Side-chain replacements in a minibinder designed against a Paenibacillus phosphotransferase

The target was a phosphotransferase from Paenibacillus, with the sequence: MEHTWEVNWNAARDSSERVRNLLQLQKSIINSLENDDFVPPLSAGWTHLDLWADNLLFEGDHLAAIVDFDRARYSFPALDLGRAILSGTLSEYGLHKDAVVAFTEGYRSVRSLPPGSILRAIKYVWCIESSWWIQPSIESFSVAPARFAEEMIHTAERWEQFDALLGDL

The starting minibinder had the sequence: MSAEQLKQLARILGEPGFAEALKDLAKAYARGDEEAIEEIFEEMKRKYGVKKKSRSEVEEILRR

In silico complex, binder last:
């Protein structure tokens, strides 16, 4: 993480002020996590690892298909929760809290989920994926890469707001 | 996604049978056992409405 950030920071020497500001915001968040605010998801298990909107097919409210199981492996199931929530609930206007609450209620109807688990899942996904998407070429992304990059930016910009928004889940 | 769509997805993700199916699929993919893959997807389709899709469709979306 720190090595990847240093490489991106050095490569961003001639990048726009916006890109350099994003990298600085990313660094400040990573530094704040070293102060014991972040606990990685603890339970390992079989995980899909690719649960974003284009892999989820709905007919009305009915989940008709989940696709592309090729990346499934023993990992951390919380990654599936965080990835699905970011893809399904986050926009330029922030997280849609009612949708996050509905997700949480759905999960808890069949399996226990300790308080704070959703917030930690989102943060864990961000820590992994932001090292890939917040980079010097970010302004040249299109289609799916641009969508993932925007999710990382929106999450970073609202990092502390997510604590207040999701802290009671 | 709508709140109800997310609730439905989350319910499936919490089912112990879903984790078991992921385990069986991961192992079947690793050994190239196409018959087992189809059987597991038929059971997932019956239980959760999950359909098999090709990996190539996702790779085109995920550009690296």
């Amino acid at each position: 993480m720190e090595h990847t950030w240093e490489v991106n920071w050095n490569a961003a020497r001639d990048s726009s002020e916006r890109v350099r500001n994003l990298l600085q915001l990313q660094k400040s968040i990573i530094n704040s996590l070293e102060n014991d605010d972040f606990v990685p998801p603890l339970s390992a298990g079989w995980t899909h690892l690719d649960l974003w909107a284009d892999n989820l097919l709905f007919e009305g409210d009915h989940l008709a298909a989940i696709v592309d199981f090729d990346r499934a492996r023993y990992s951390f199931p919380a990654l599936d929760l965080g990835r699905a929530i970011l893809s399904g609930t986050l926009s330029e206007y922030g997280l849609h809290k009612d949708a996050v609450v509905a997700f949480t209620e759905g999960y808890r109807s069949v399996r226990s989920l300790p308080p704070g688990s959703i917030l930690r899942a989102i943060k864990y996904v961000w820590c992994i994926e932001s090292s890939w998407w917040i980079q010097p070429s970010i302004e040249s992304f299109s289609v799916a890469p641009a969508r993932f990059a925007e999710e990382m930016i929106h999450t970073a910009e609202r990092w502390e707001q997510f604590d207040a928004l999701l802290g009671d889940l | 996604m709508s709140a109800e769509q997310l609730k439905q997805l989350a319910r499936i993700l919490g089912e112990p049978g879903f984790a078991e199916a992921l385990k069986d699929l991961a192992k079947a993919y690793a050994r190239g056992d196409e018959e087992a893959i189809e059987e597991i997807f038929e059971e997932m389709k019956r239980k959760y409405g999950v359909k098999k899709k090709s990996r190539s469709e996702v790779e085109e979306i995920l550009r690296r």

All structures and outcomes described here were computed rather than measured, and may not reflect real binding.

The first variant was L9W+R55Y. In the binder's first helix, Leu9 lay against target Leu56, while Arg55, in the fourth helix, made no lasting contact. Weaker binding was computed, and the starting design remained the running best. Tyr55 found no partner. Trp9 also reached target Leu51, Trp52, Ala84 and Phe103, but binder Met1 lost Leu56, suggesting that the bulky ring crowded its neighbors.

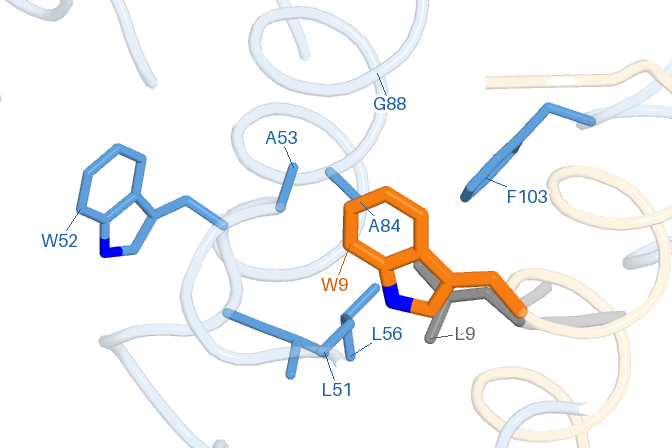
L9W with target Leu51, Trp52, Leu56, Ala84 and Phe103, showing the old side chain in gray, the new one in orange and target residues in blue. The close-ups each come from a single predicted structure, whose polar contacts are dashed; the text counts only contacts that most of the models share.

In Q5R+F41Y, the original Gln5 touched target Phe58 and Asp61 and hydrogen-bonded to the Gly60 backbone, while Phe41, in the third helix, met target Phe69. The model left the interface about as strong, and the pair was not kept. Arg5 lost only Asp61 and Tyr41 still met Phe69, so both probably did much the same work as before.

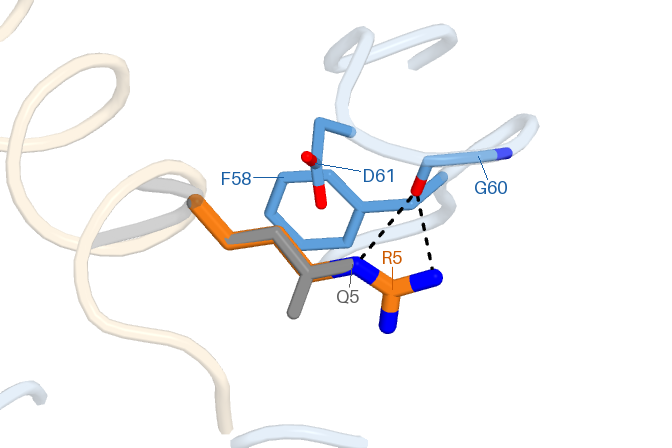
Q5R with target Phe58, Gly60 and Asp61.

E4K+K7A altered charges in the first helix, where Glu4 lay against target Asp61, and Lys7 touched target Ala102 and formed a salt bridge with Glu105. The predicted effect was favorable, and this variant became the running best. Ala7 gave up the salt bridge, Lys4 stayed beside Asp61, and binder Met1 gained a backbone hydrogen bond with target Gly88. Relief of repulsion between two acidic side chains may have helped, although neither replacement was tried alone.

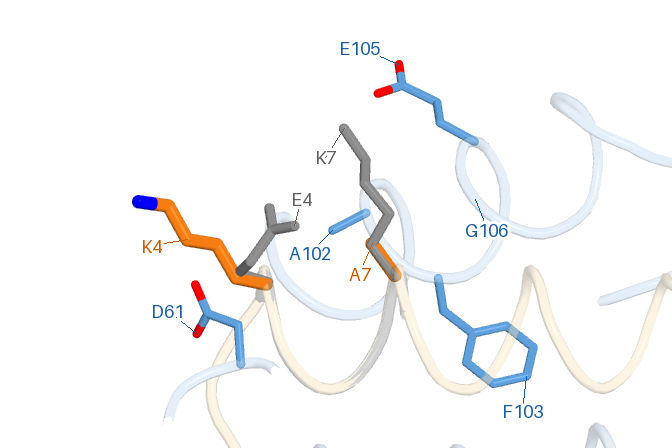
E4K+K7A with target Asp61, Ala102, Phe103, Glu105 and Gly106.

A19L+V50L enlarged Ala19, which grazed target Trp46 from the second helix, and Val50, a loop residue resting on target Leu63, Ala65 and Ile66. If tested, it would be expected to fall behind the running best, and it was dropped. Leu19 made only glancing contacts, and Leu50 exchanged Ile66 for Ala64, perhaps fitting the target strand less closely.

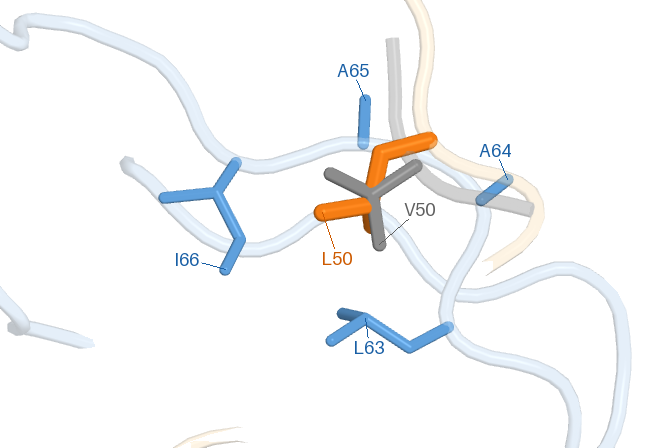
V50L with target Leu63, Ala64, Ala65 and Ile66.

A10I+S54M replaced Ala10, which sat against Phe103, Gly106 and Tyr107 of a target helix, and Ser54, a loop residue without a regular partner. Engineered into the running best, the pair was predicted to loosen binding greatly and was discarded. The binder could no longer be placed reliably. Alanine facing glycine lets helices approach closely, and a branched isoleucine may have wedged them apart.

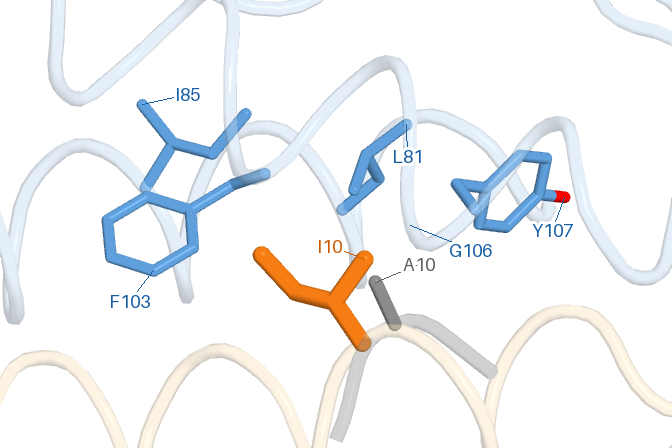
A10I with target Phe103, Gly106 and Tyr107.

A10L+F41K changed the same alanine together with Phe41, the neighbor of target Phe69. Far weaker binding was computed, and the pair was rejected. Again no trustworthy arrangement emerged. Lysine at position 41 may have contributed, but the enlargement shared with the previous variant suggested that position 10 had little spare room.

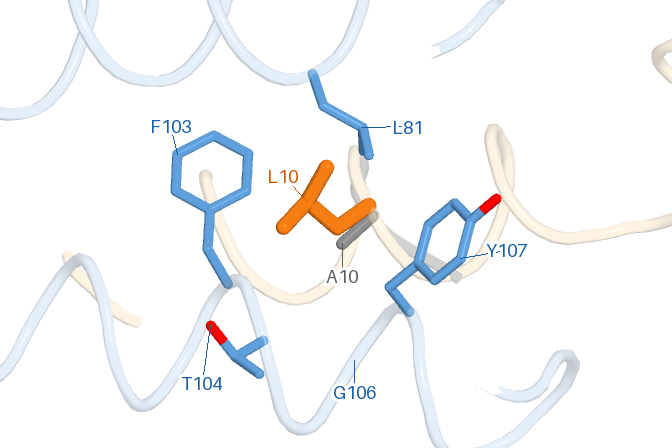
A10L with target Leu81, Phe103, Gly106 and Tyr107.

Y29I+L62I concerned Tyr29, which brushed target Phe69 from the second helix, and Leu62, which brushed target Leu57 from the fourth. According to the model the interface held steady, and the running best stood. Ile29 settled against Phe69 while Ile62 had no consistent contact, suggesting that both positions were peripheral.

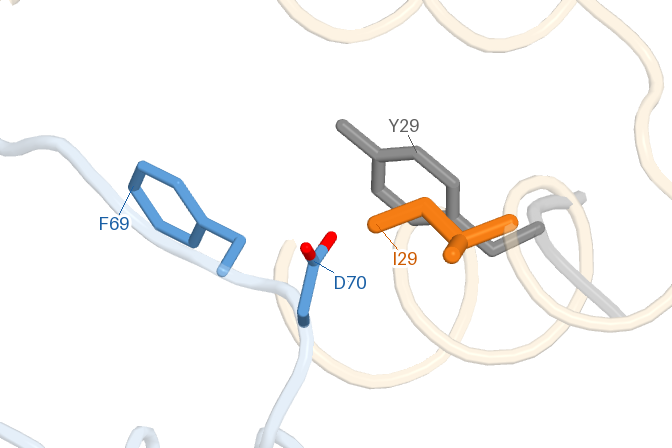
Y29I with target Phe69 and Asp70.

In L13F+P16A, the original Leu13 sat among target Leu51, Leu81 and Phe103, and Pro16, at the start of the second helix, skimmed target Arg111. The predicted effect was unfavorable, and neither replacement was retained. Ala16 still skimmed Arg111. Phe13 added target Ala84 and Tyr107, but binder Leu6 lost target Gly88, so the ring may have shifted the helix.

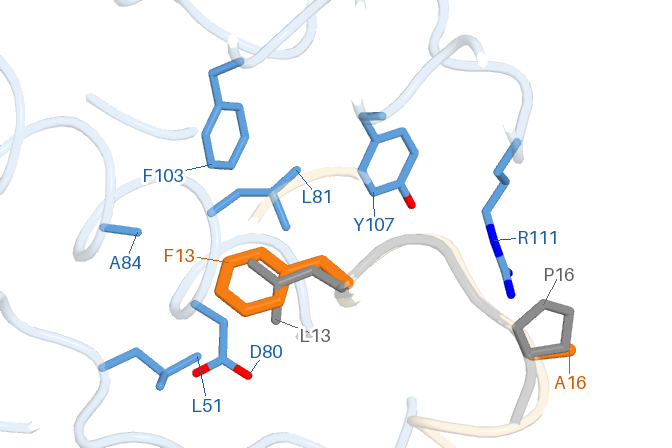
L13F+P16A with target Leu51, Leu81, Ala84, Phe103, Tyr107 and Arg111.

M1W+K53M replaced Met1, which touched target Leu56, Phe58 and Gly88 and hydrogen-bonded to the Gly88 backbone, and Lys53, a strand residue beside target Ala65. In a test it would be expected to trail the running best by far, and it was abandoned. Trp1 added target Trp52 and Ala53, and Met53 added Leu57. However, the hydrogen bond disappeared, and binder Leu6 and Leu13 lost target Gly88 and Phe103, respectively, as though the tryptophan had unseated the first helix.

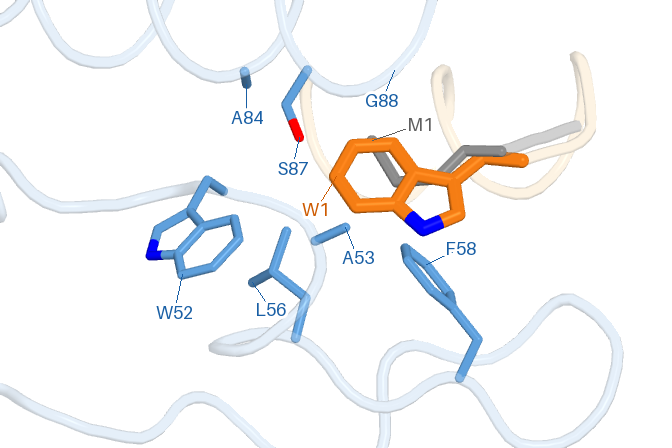
M1W with target Trp52, Ala53, Leu56, Phe58 and Gly88.

F18Y+K52F involved Phe18 of the second helix, which rested on target Ile66, and Lys52 of the strand, which scarcely reached it. Built into the running best, the pair was predicted to tighten binding and was carried forward. Tyr18 made only light contacts, whereas Phe52 covered target Ile66 and Phe69, and binder Lys53 gained a backbone hydrogen bond with Ile66. An aromatic ring plausibly suited this nonpolar patch and steadied the strand, though its contribution was not isolated.

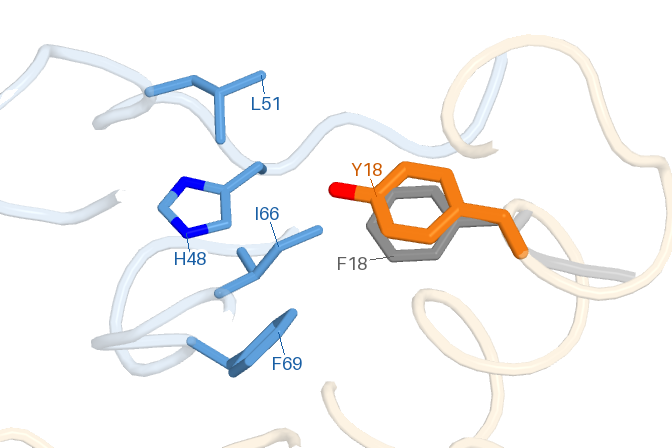
F18Y with target His48, Leu51, Ile66 and Phe69.

R11V+K53V replaced Arg11, which lay on target Gly106, and Lys53, which touched target Ala65 and formed backbone hydrogen bonds with Ile66 and Asp68. Binding was computed to be essentially unaltered, and the pair was set aside. Val11 kept Gly106, and Val53 exchanged Ala65 for Val67 while keeping the bonds, which presumably did not require lysine.

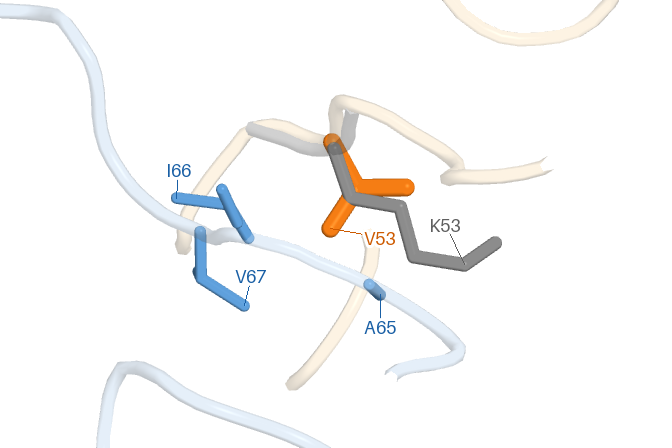
K53V with target Ala65, Ile66 and Val67.

In A7V+L25H, the outgoing Ala7 touched target Ala102, and Leu25, in the second helix, touched target Phe69. The model indicated an interface of similar strength, so the running best was unchanged. Both contacts survived, and His25 hydrogen-bonded to the Phe69 backbone. The cost of burying a polar group may have offset that bond.

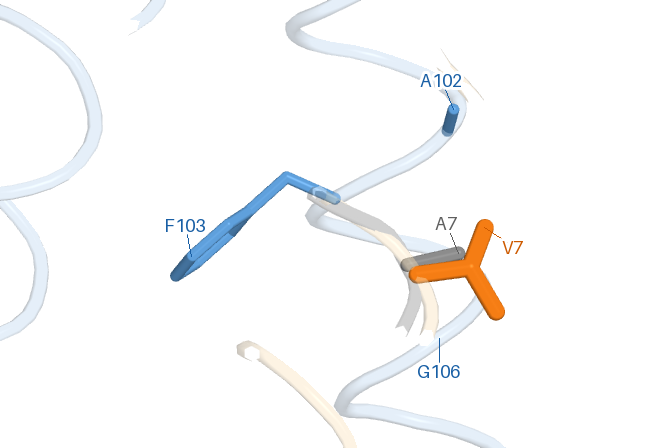
A7V with target Ala102, Phe103 and Gly106.

Q5V+E15D replaced Gln5, still touching target Phe58 and Asp61 and bonded to the Gly60 backbone, and Glu15, a loop residue against target Val110. The predicted effect was favorable, making this the running best. Asp15 only grazed target Val110 and Arg111. Val5 lost the hydrogen bond but added target His62 and Leu63, and binder Ile12 gained target Ile66. Compact nonpolar packing may have outweighed the bond, although the two replacements were not separated.

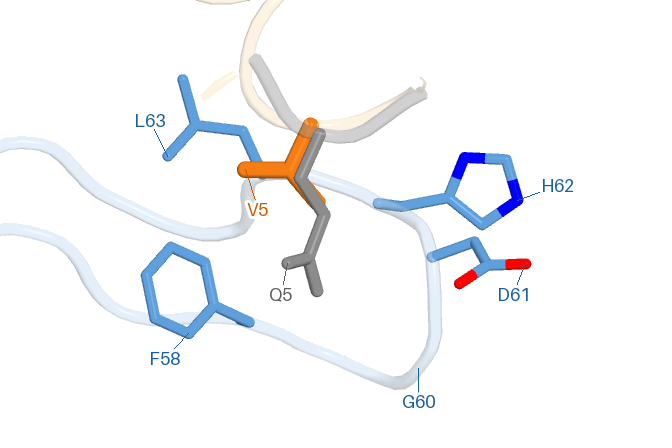
Q5V with target Phe58, Gly60, Asp61, His62 and Leu63.

L6M+Y29F changed Leu6, which met target Ala99 and Phe103, and Tyr29, which now met target Phe69 and Asp70. If tested, it would be expected to come out level with the running best, and it was not adopted. Met6 traded Ala99 for Ile85 and Thr89, and Phe29 kept only Phe69, so gains and losses probably balanced.

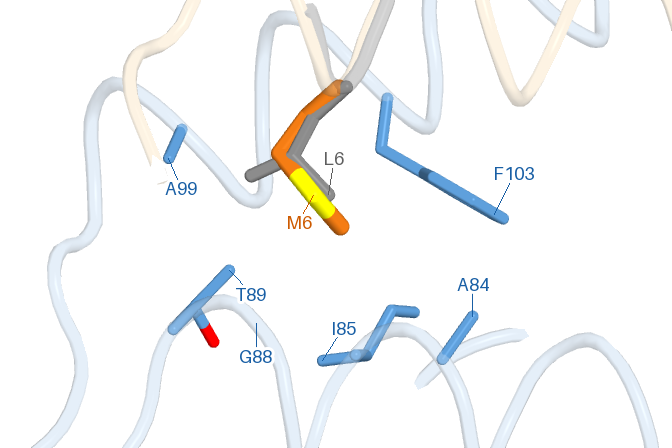
L6M with target Ile85, Thr89, Ala99 and Phe103.

G14A+R55K replaced Gly14, whose backbone hydrogen-bonded to target Arg111, and Arg55, which by now formed a salt bridge with target Asp54, hydrogen-bonded to Asp54 and Asn55, and touched Asp68. Introduced into the running best, the pair was predicted to preserve binding and was not kept. Lys55 retained only Asp68, and Ala14 exchanged its bond for contact with target Tyr107 and Val110. That packing may have compensated, or the polar bonds may have been worth little.

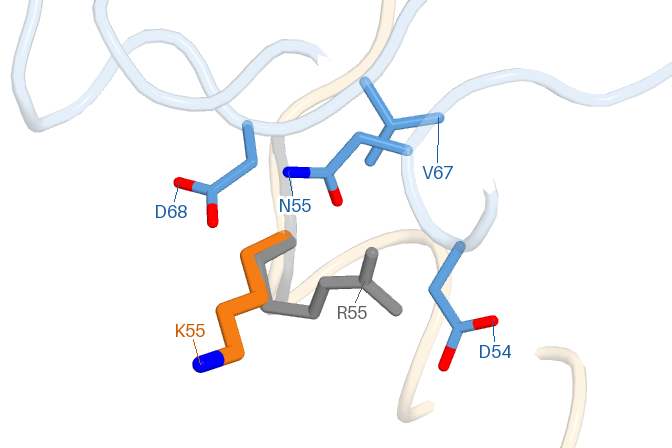
R55K with target Asp54, Asn55, Val67 and Asp68.

A3P+R55K paired the same replacement of Arg55 with one at Ala3, which lightly touched target Ala99 and Ala102. The computed binding was about the same, and the running best stood. Pro3 met target His96 and Ala99, at a helix start where proline is often tolerated. Lys55 again kept only Asp68, which suggested that the arginine's polar network was dispensable.

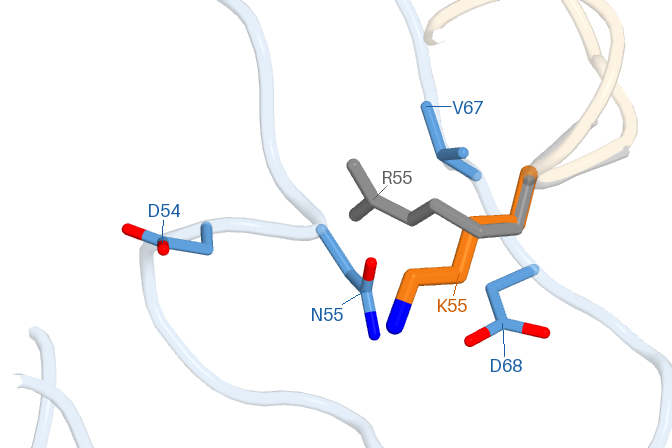
R55K, from the A3P+R55K variant, with target Asp54, Asn55 and Asp68.

The best design overall carried E4K+K7A, F18Y+K52F and Q5V+E15D. Its interface was modelled with confidence, and it was predicted to bind far better than the starting design. Its sequence was: MSAKVLAQLARILGDPGYAEALKDLAKAYARGDEEAIEEIFEEMKRKYGVKFKSRSEVEEILRR

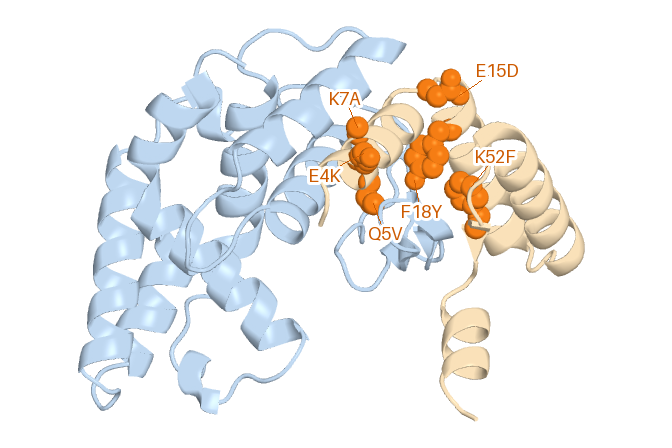
The final complex, with the target in pale blue, the binder in pale orange and side chains differing from the start as orange spheres.

Although replacements always came in pairs, the predictions favored a closely fitted, mostly nonpolar first helix. This meant binder Met1 by target Leu56 and Gly88, valine at position 5 by Phe58 and Leu63, leucine or methionine at 6, leucines at 9 and 13 against Leu56, Leu51, Leu81 and Phe103, and a small Ala10 opposite Gly106. Lysine rather than glutamate at position 4 appeared to suit target Asp61. Beyond this helix, they favored a strand bonded to the backbone of target Ala64, Ile66 and Asp68, phenylalanine at binder position 52 over Ile66 and Phe69, and binder Leu22 and Phe41 around Phe69. Salt bridges from positions 7 and 55 seemed unnecessary. The changes to avoid were large rings at positions 1, 9 and 13, leucine at 50 and, above all, added bulk at 10, since extra contacts did not improve predicted binding where they appeared to disturb the existing fit.